# Mutating a minibinder against a DUF2116 family Zn-ribbon protein

The target is a DUF2116 family Zn-ribbon domain-containing protein from Bacteroidota.

Target sequence: MEPATTRPCLACGKPVKGRIDKKFCDDYCRNVYNNQTKLDESTLVRQIINTLKKNRRILADFLGDKGITKVAKTKLLQAGFQFSYHTHQYVNQKGDIYFFCFEYGYLPLESDWYLLVKRKEEKKEQ

Starting binder: MSESERERILDEIRDFFEVLFGSSASKLMRRAEKLSDEELEEFYRFMRRAMDNGAPYADFLKLLEKLKRSQ

Modelled complex:
Amino acid sequence: MEPATTRPCLACGKPVKGRIDKKFCDDYCRNVYNNQTKLDESTLVRQIINTLKKNRRILADFLGDKGITKVAKTKLLQAGFQFSYHTHQYVNQKGDIYFFCFEYGYLPLESDWYLLVKRKEEKKEQ
Amino acid sequence: MSESERERILDEIRDFFEVLFGSSASKLMRRAEKLSDEELEEFYRFMRRAMDNGAPYADFLKLLEKLKRSQ
Repeated sequence: MEPATTRPCLACGKPVKGRIDKKFCDDYCRNVYNNQTKLDESTLVRQIINTLKKNRRILADFLGDKGITKVAKTKLLQAGFQFSYHTHQYVNQKGDIYFFCFEYGYLPLESDWYLLVKRKEEKKEQ
Repeated sequence: MSESERERILDEIRDFFEVLFGSSASKLMRRAEKLSDEELEEFYRFMRRAMDNGAPYADFLKLLEKLKRSQ
């Protein structure tokens, strides 16, 4: 008789008896684990989205009602801007890289300045 | 201004329109390309000052429309 293999339940940690591929005590534990995994993924996605939205709000605040302005890097840092969080990039013909948080972009300039832009929303061509 | 200077200025304005206005940039460029050298230089100076000081979109569009009418 092969001894029962015991592995911790992925949800509760109690020993699971039976087939080697059995991962949960019962349907309750499986459902708890699946729900927790979905919550953890949702939390990470929400945190990233919130950081991007904060960056977007900071850029919008410096721009005000303008479509373009220049701002010092230190002002962005003081506002809590996180330069590595952006949604996409626009590369112009000269090779300059604008980093965008949604419709708001930032381009590094000399001497630790940034050019901030608000790109007008594109409409799909009919 | 020289033809080469005019082309350089138009290229800078094109980059500016593309980053700010996306797919509408080509329509705006066709208007800018019709400006006289003097009108184009006036628009370019405004563009450069706006990069330093900030400006709303409406100011660029109003200036471009004003200069078109003077022709």

Nothing here was measured in a lab: structures and binding effects alike are computed predictions.

## 1. What does G54S do to the loop?

Binder G54 sits in a loop, lightly brushing target K66, I68 and T69.

Prediction: The mutant is expected to bind much more weakly, so the starting binder remains the best design so far. No reliable bound arrangement emerges. Glycine can adopt backbone angles that strain other residues, and this loop may need them.

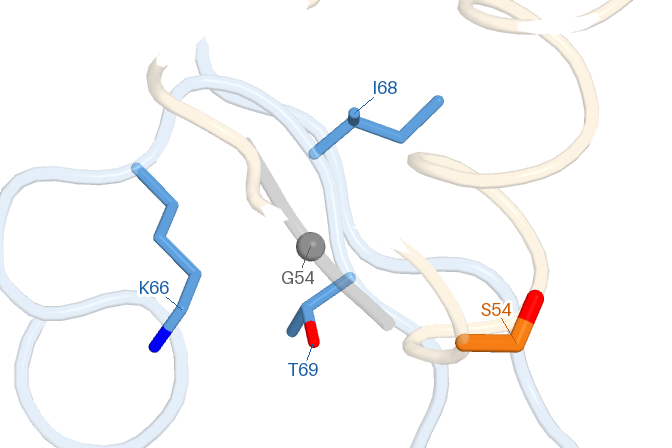
G54S laid onto the earlier design's pose near target K66, I68 and T69, with the old residue gray, the new one orange and the target blue. Each close-up shows one of several predicted models, with close polar atoms joined by dashes; the description keeps to bonds found in a majority of the models.

## 2. How does the loop respond to A55W?

Binder A55 makes backbone-to-backbone hydrogen bonds with target G67 and I68.

Prediction: Computed binding goes down, and A55 stays. Tryptophan keeps those bonds, and binder Y57 gains contact with target K66, but binder F60 loses target I68. The bulky ring probably disturbs nearby packing.

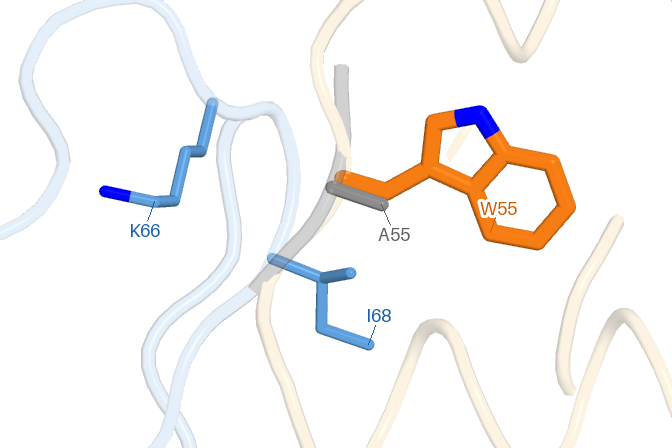
A55W with target K66 and I68.

## 3. What changes with E18V?

In binder helix 1, E18 hydrogen-bonds to target Y90 and, through its backbone, to target R119.

Prediction: Expected affinity is about the same, and the mutation is set aside. Valine rests against Y90 and keeps the backbone bond. Binder D15 now touches and hydrogen-bonds to Y90, perhaps compensating for the glutamate.

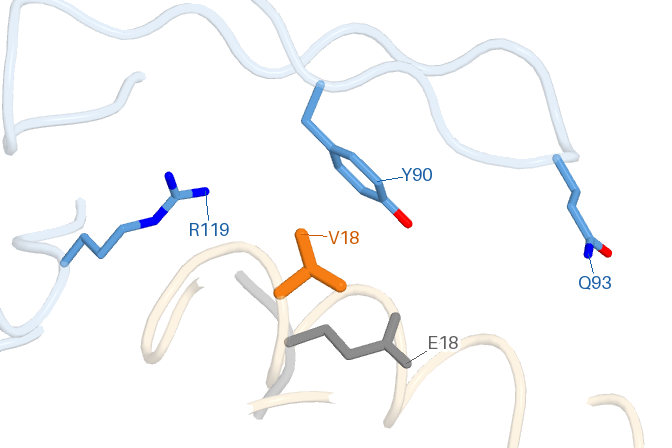
E18V with target Y90, Q93 and R119.

## 4. What does L20D mean for helix 1?

Binder L20 lies against target V117 and shares a backbone hydrogen bond with target K120.

Prediction: Computed binding drops sharply, so leucine remains. The mutant cannot be placed on the target with confidence. A charge beside hydrophobic V117 likely pays a steep price for shedding water.

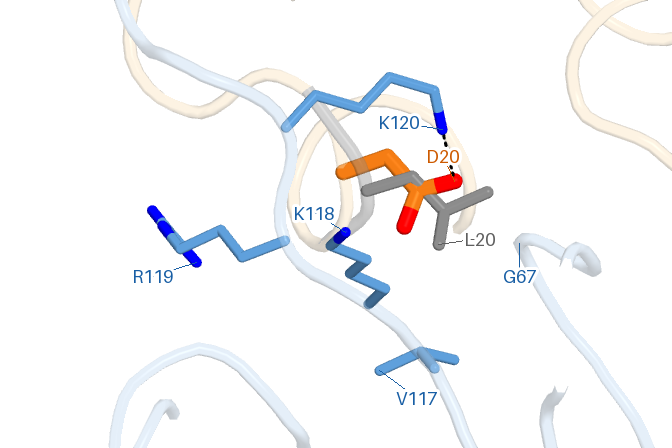
L20D with target G67, V117, K118, R119 and K120.

## 5. Does S23R make a difference?

Binder S23, in the loop after helix 1, has no lasting contact with the target.

Prediction: Modelled binding hardly moves, and serine is kept. Arginine finds no stable partner either, presumably staying in solvent.

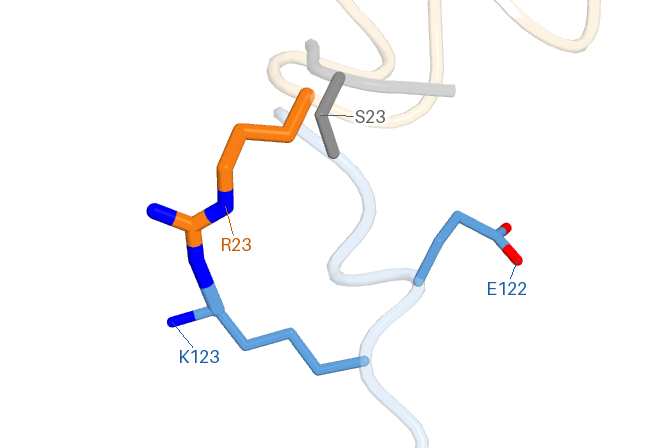
S23R with target E122 and K123.

## 6. How does helix 3 take A50L?

Binder A50 only grazes target I68.

Prediction: Predicted affinity is lower, and the mutation is dropped. Leucine gets no better hold on I68. Binder F16 loses target I68, binder M51 loses target L115, and binder E18 trades its hydrogen bond to target Y90 for simple packing. Although binder F60 gains target G67, the extra bulk seems to unsettle the helices.

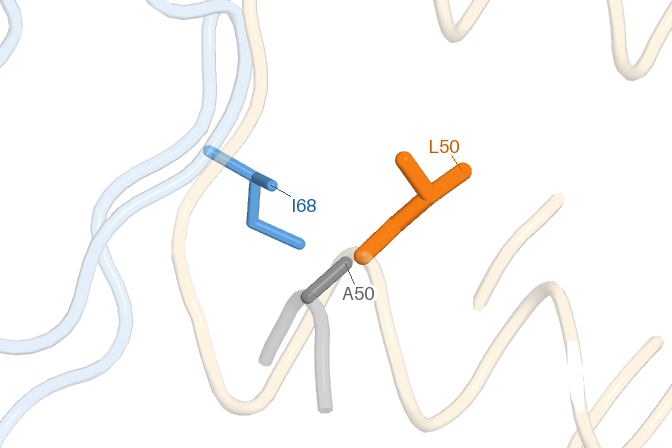
A50L with target I68.

## 7. What follows from P56A?

Binder P56, in the loop before helix 4, sits lightly against target D65, K66 and G67.

Prediction: This variant is predicted to bind more weakly, so proline stays. Alanine loses those contacts, and backbone hydrogen bonds vanish from binder A55 to target G67 and I68, and from binder E18 to target R119. Binder Y57 picks up target K66 and I68, suggesting that the loop has slipped.

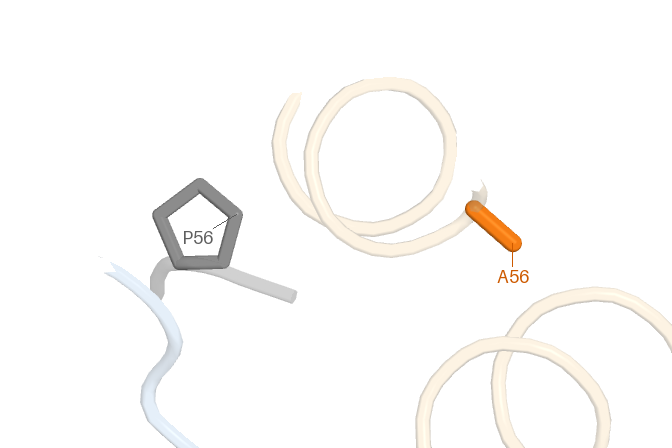
P56A, with the old binder laid onto the new pose and no target residue close enough to draw.

## 8. What is the effect of D52F?

Binder D52, in helix 3, forms a salt bridge with target K70.

Prediction: Computed binding falls, and aspartate is retained. Phenylalanine leans on K70, and binder Y57 adds a hydrogen bond to target R119's backbone. Neither apparently makes up for the lost charge pair.

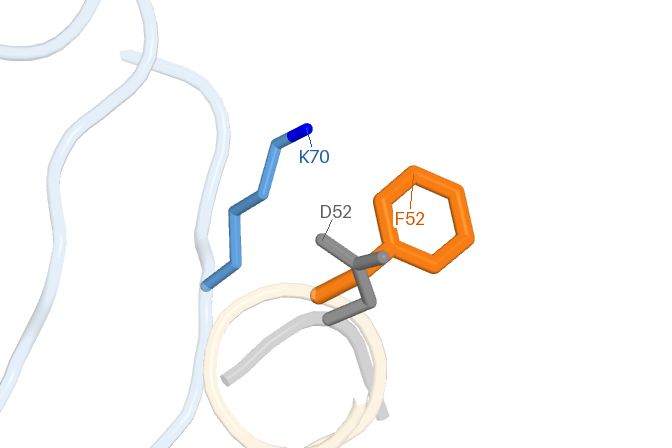
D52F with target K70.

## 9. How does A55F fare?

Binder A55 is again the site, with its backbone bonds to target G67 and I68.

Prediction: Expected affinity is lower, leaving alanine in place. Both bonds survive, and binder E18 gains packing with target Y90, so the contacts don't explain the decline. Together with A55W, it suggests that large rings fit poorly here.

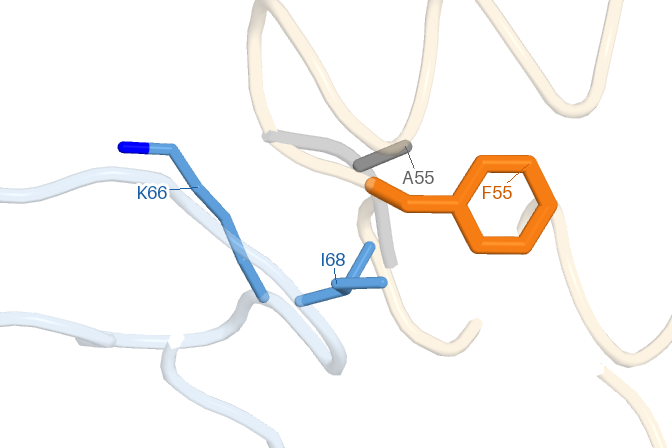
A55F with target K66 and I68.

## 10. What happens with M51I?

From helix 3, binder M51 nestles against target I68 and L115.

Prediction: Computed binding is essentially unchanged, and methionine stays. Isoleucine only skims target I68, T69, K70 and L115. A looser hydrophobic fit appears to be tolerated.

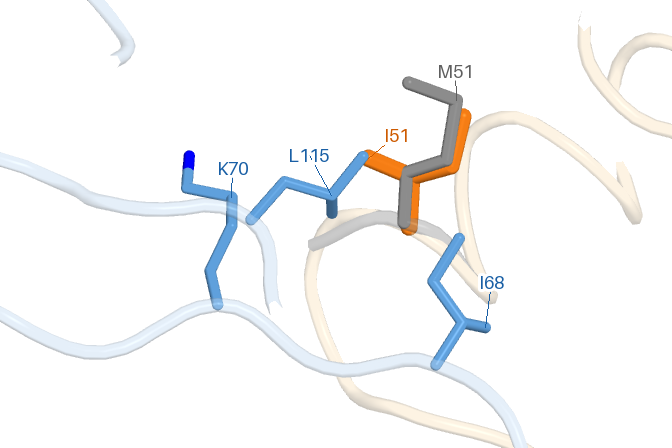
M51I with target I68, K70 and L115.

## 11. Where does F16L lead?

Binder F16, in helix 1, presses against target I68.

Prediction: The mutant is predicted to bind much more tightly and becomes the best design so far. Leucine touches the same I68, so contacts alone don't explain the gain. A smaller, more flexible hydrophobic side chain may let the binder settle more comfortably.

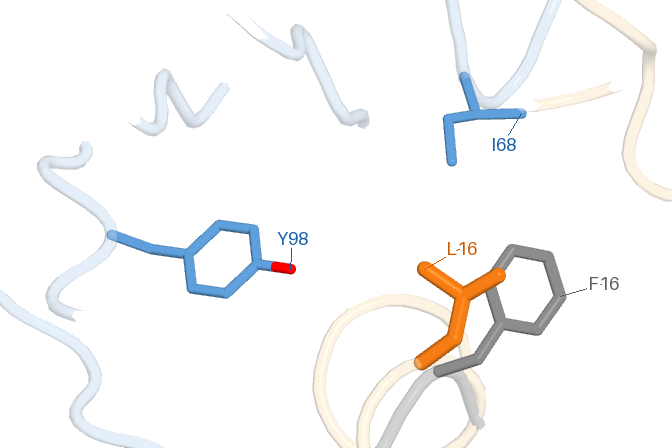
F16L with target I68 and Y98.

## 12. Does the length added by D52E matter?

In the design now carrying F16L, binder D52 still pairs with target K70.

Prediction: Modelled affinity holds about level, so D52 stays. Glutamate keeps the salt bridge and also lies along K70, while binder M51 loses target I68. Set beside D52F, this suggests that charge matters more than length.

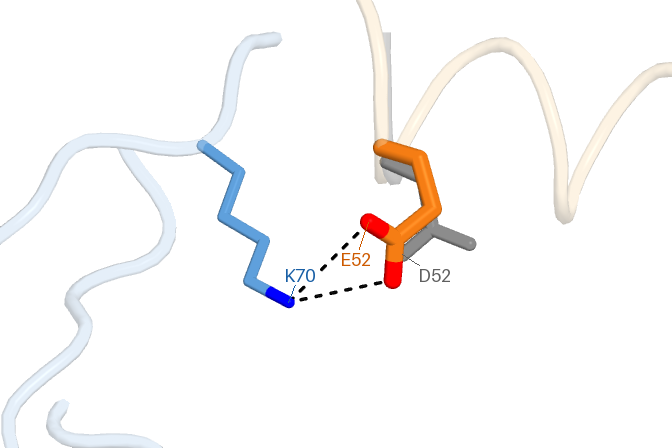
D52E with target K70.

## 13. What does Y57H do in helix 4?

Binder Y57 contacts target G67, K118 and K120, hydrogen-bonding to the backbones of both lysines.

Prediction: Computed binding goes up, and Y57H joins F16L in the best design so far. Histidine keeps all three contacts but only the bond to K118. Binder E18 gains packing with target Y90 and binder V19 with target V117, while binder F21 loses target K120. The smaller ring may let helix 1 sit closer.

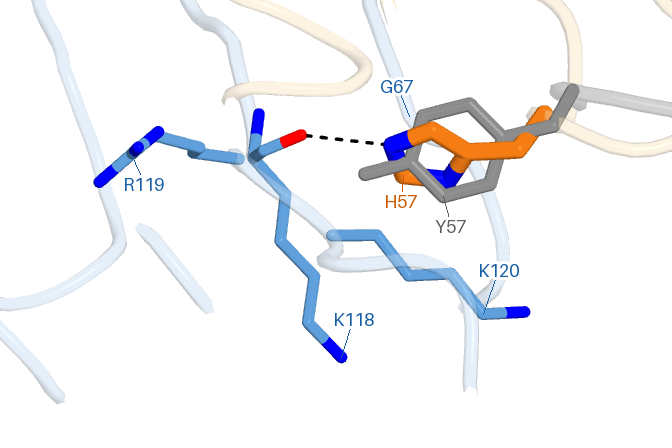
Y57H with target G67, K118, R119 and K120.

## 14. Does D59E register at the interface?

Binder D59, in helix 4, makes no consistent target contact.

Prediction: Expected affinity stays about where it was, and the mutation is not kept. Glutamate also leaves the target alone, so this conservative swap probably has little to act on.

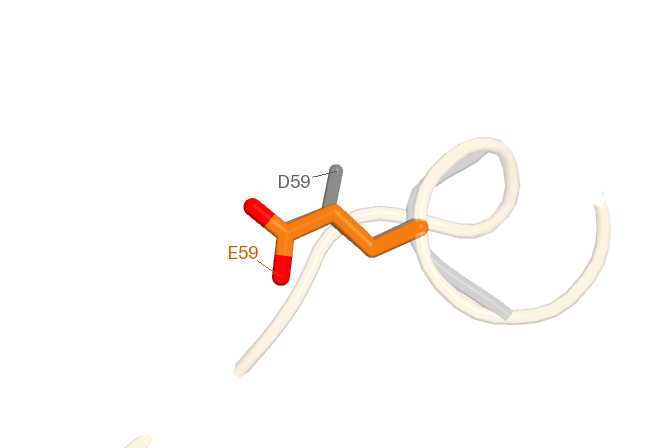
D59E, with no target residue near enough to show.

## 15. What comes of E18S?

Binder E18 now both rests against and hydrogen-bonds to target Y90.

Prediction: The variant is predicted to bind about as tightly, and E18 remains. Serine keeps the contact without the bond. As with valine, glutamate's own hydrogen bond looks dispensable.

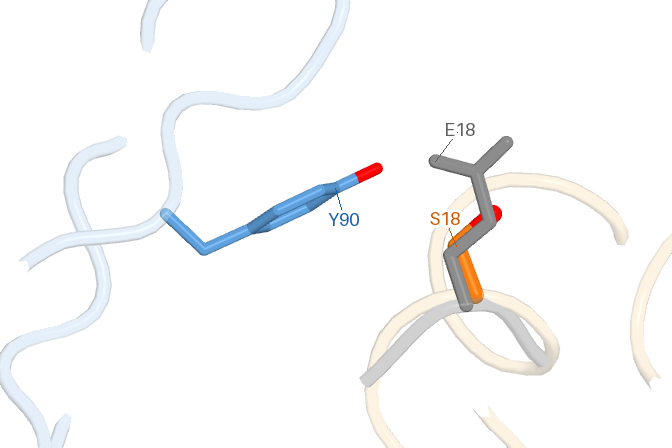
E18S with target Y90.

## 16. How does P56S play out?

Binder P56 still brushes target D65, K66 and G67.

Prediction: Computed binding shows no real change, so proline is retained. Serine preserves those light contacts, though binder V19 loses target F100. Holding the loop in place may matter more than having proline, but P56A was tried in an earlier design, which clouds the comparison.

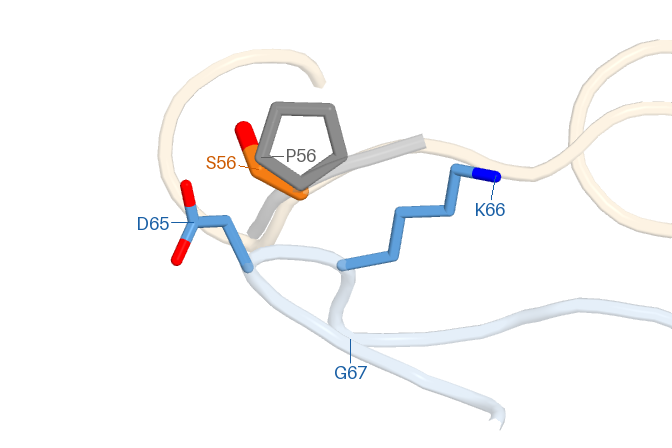
P56S with target D65, K66 and G67.

## 17. What about F17L?

Binder F17 lies in helix 1 without regularly meeting the target.

Prediction: Predicted affinity is much the same, and phenylalanine stays. Leucine also has no lasting target contact, and binder E18 loses its packing with target Y90. Either hydrophobic residue probably serves here.

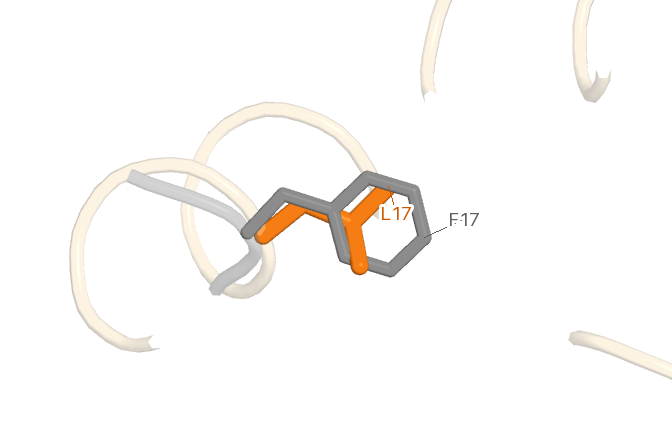
F17L, with no target residue within drawing range.

## 18. What does the charge from L61E do?

Binder L61, in helix 4, has no persistent partner on the target.

Prediction: Modelled binding is about even, and the mutation is left out. Glutamate forms a salt bridge with target K120, which binder F21 now touches too. Water may compete for this charge pair, leaving little net benefit.

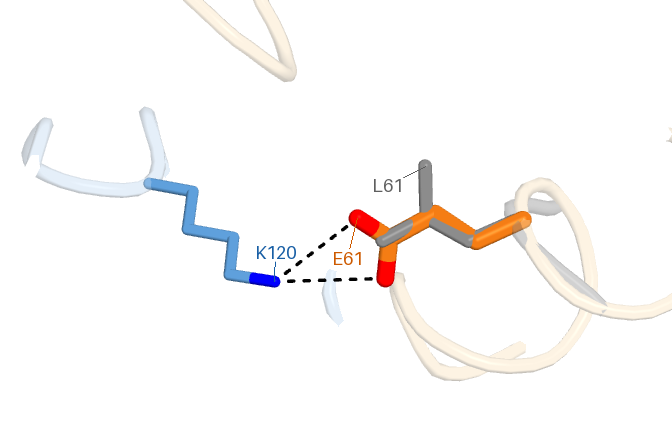
L61E with target K120.

## What this target wants

The best design overall is F16L+Y57H, with a confidently modelled interface and much higher predicted affinity than the start.

Final binder: MSESERERILDEIRDLFEVLFGSSASKLMRRAEKLSDEELEEFYRFMRRAMDNGAPHADFLKLLEKLKRSQ

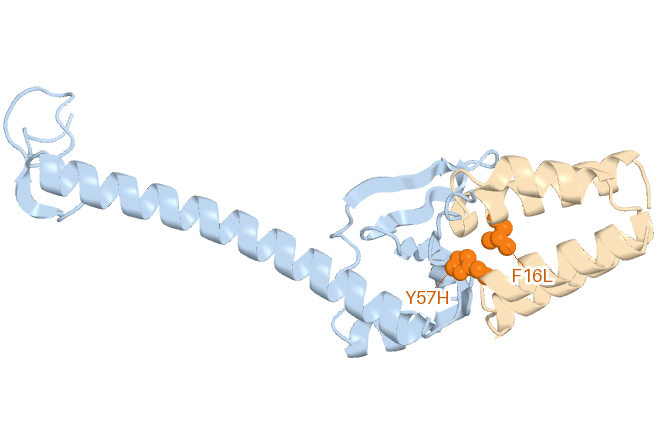
The final complex, with the target pale blue, the binder pale orange and the mutated side chains as orange spheres.

The predictions favor hydrophobic side chains against the target's strands. Binder L16, M51 and F60 gather around target I68, with M51 also reaching L115. Binder V19 covers target Y90, Y98, F100 and V117, and binder L20 also meets V117. Leucine is strongly preferred over phenylalanine at binder position 16.

Backbone hydrogen bonds appear to anchor that packing: binder A55 to target G67 and I68, and binder L20 to target K120. Binder position 57, bonded to the backbone of target K118, does better with histidine than tyrosine. Binder position 52 favors either acidic residue opposite target K70, while position 18 is permissive.

On the binder, the predictions argue against aspartate at 20, extra bulk at 50 or 55, phenylalanine at 52, serine at 54 and alanine at 56.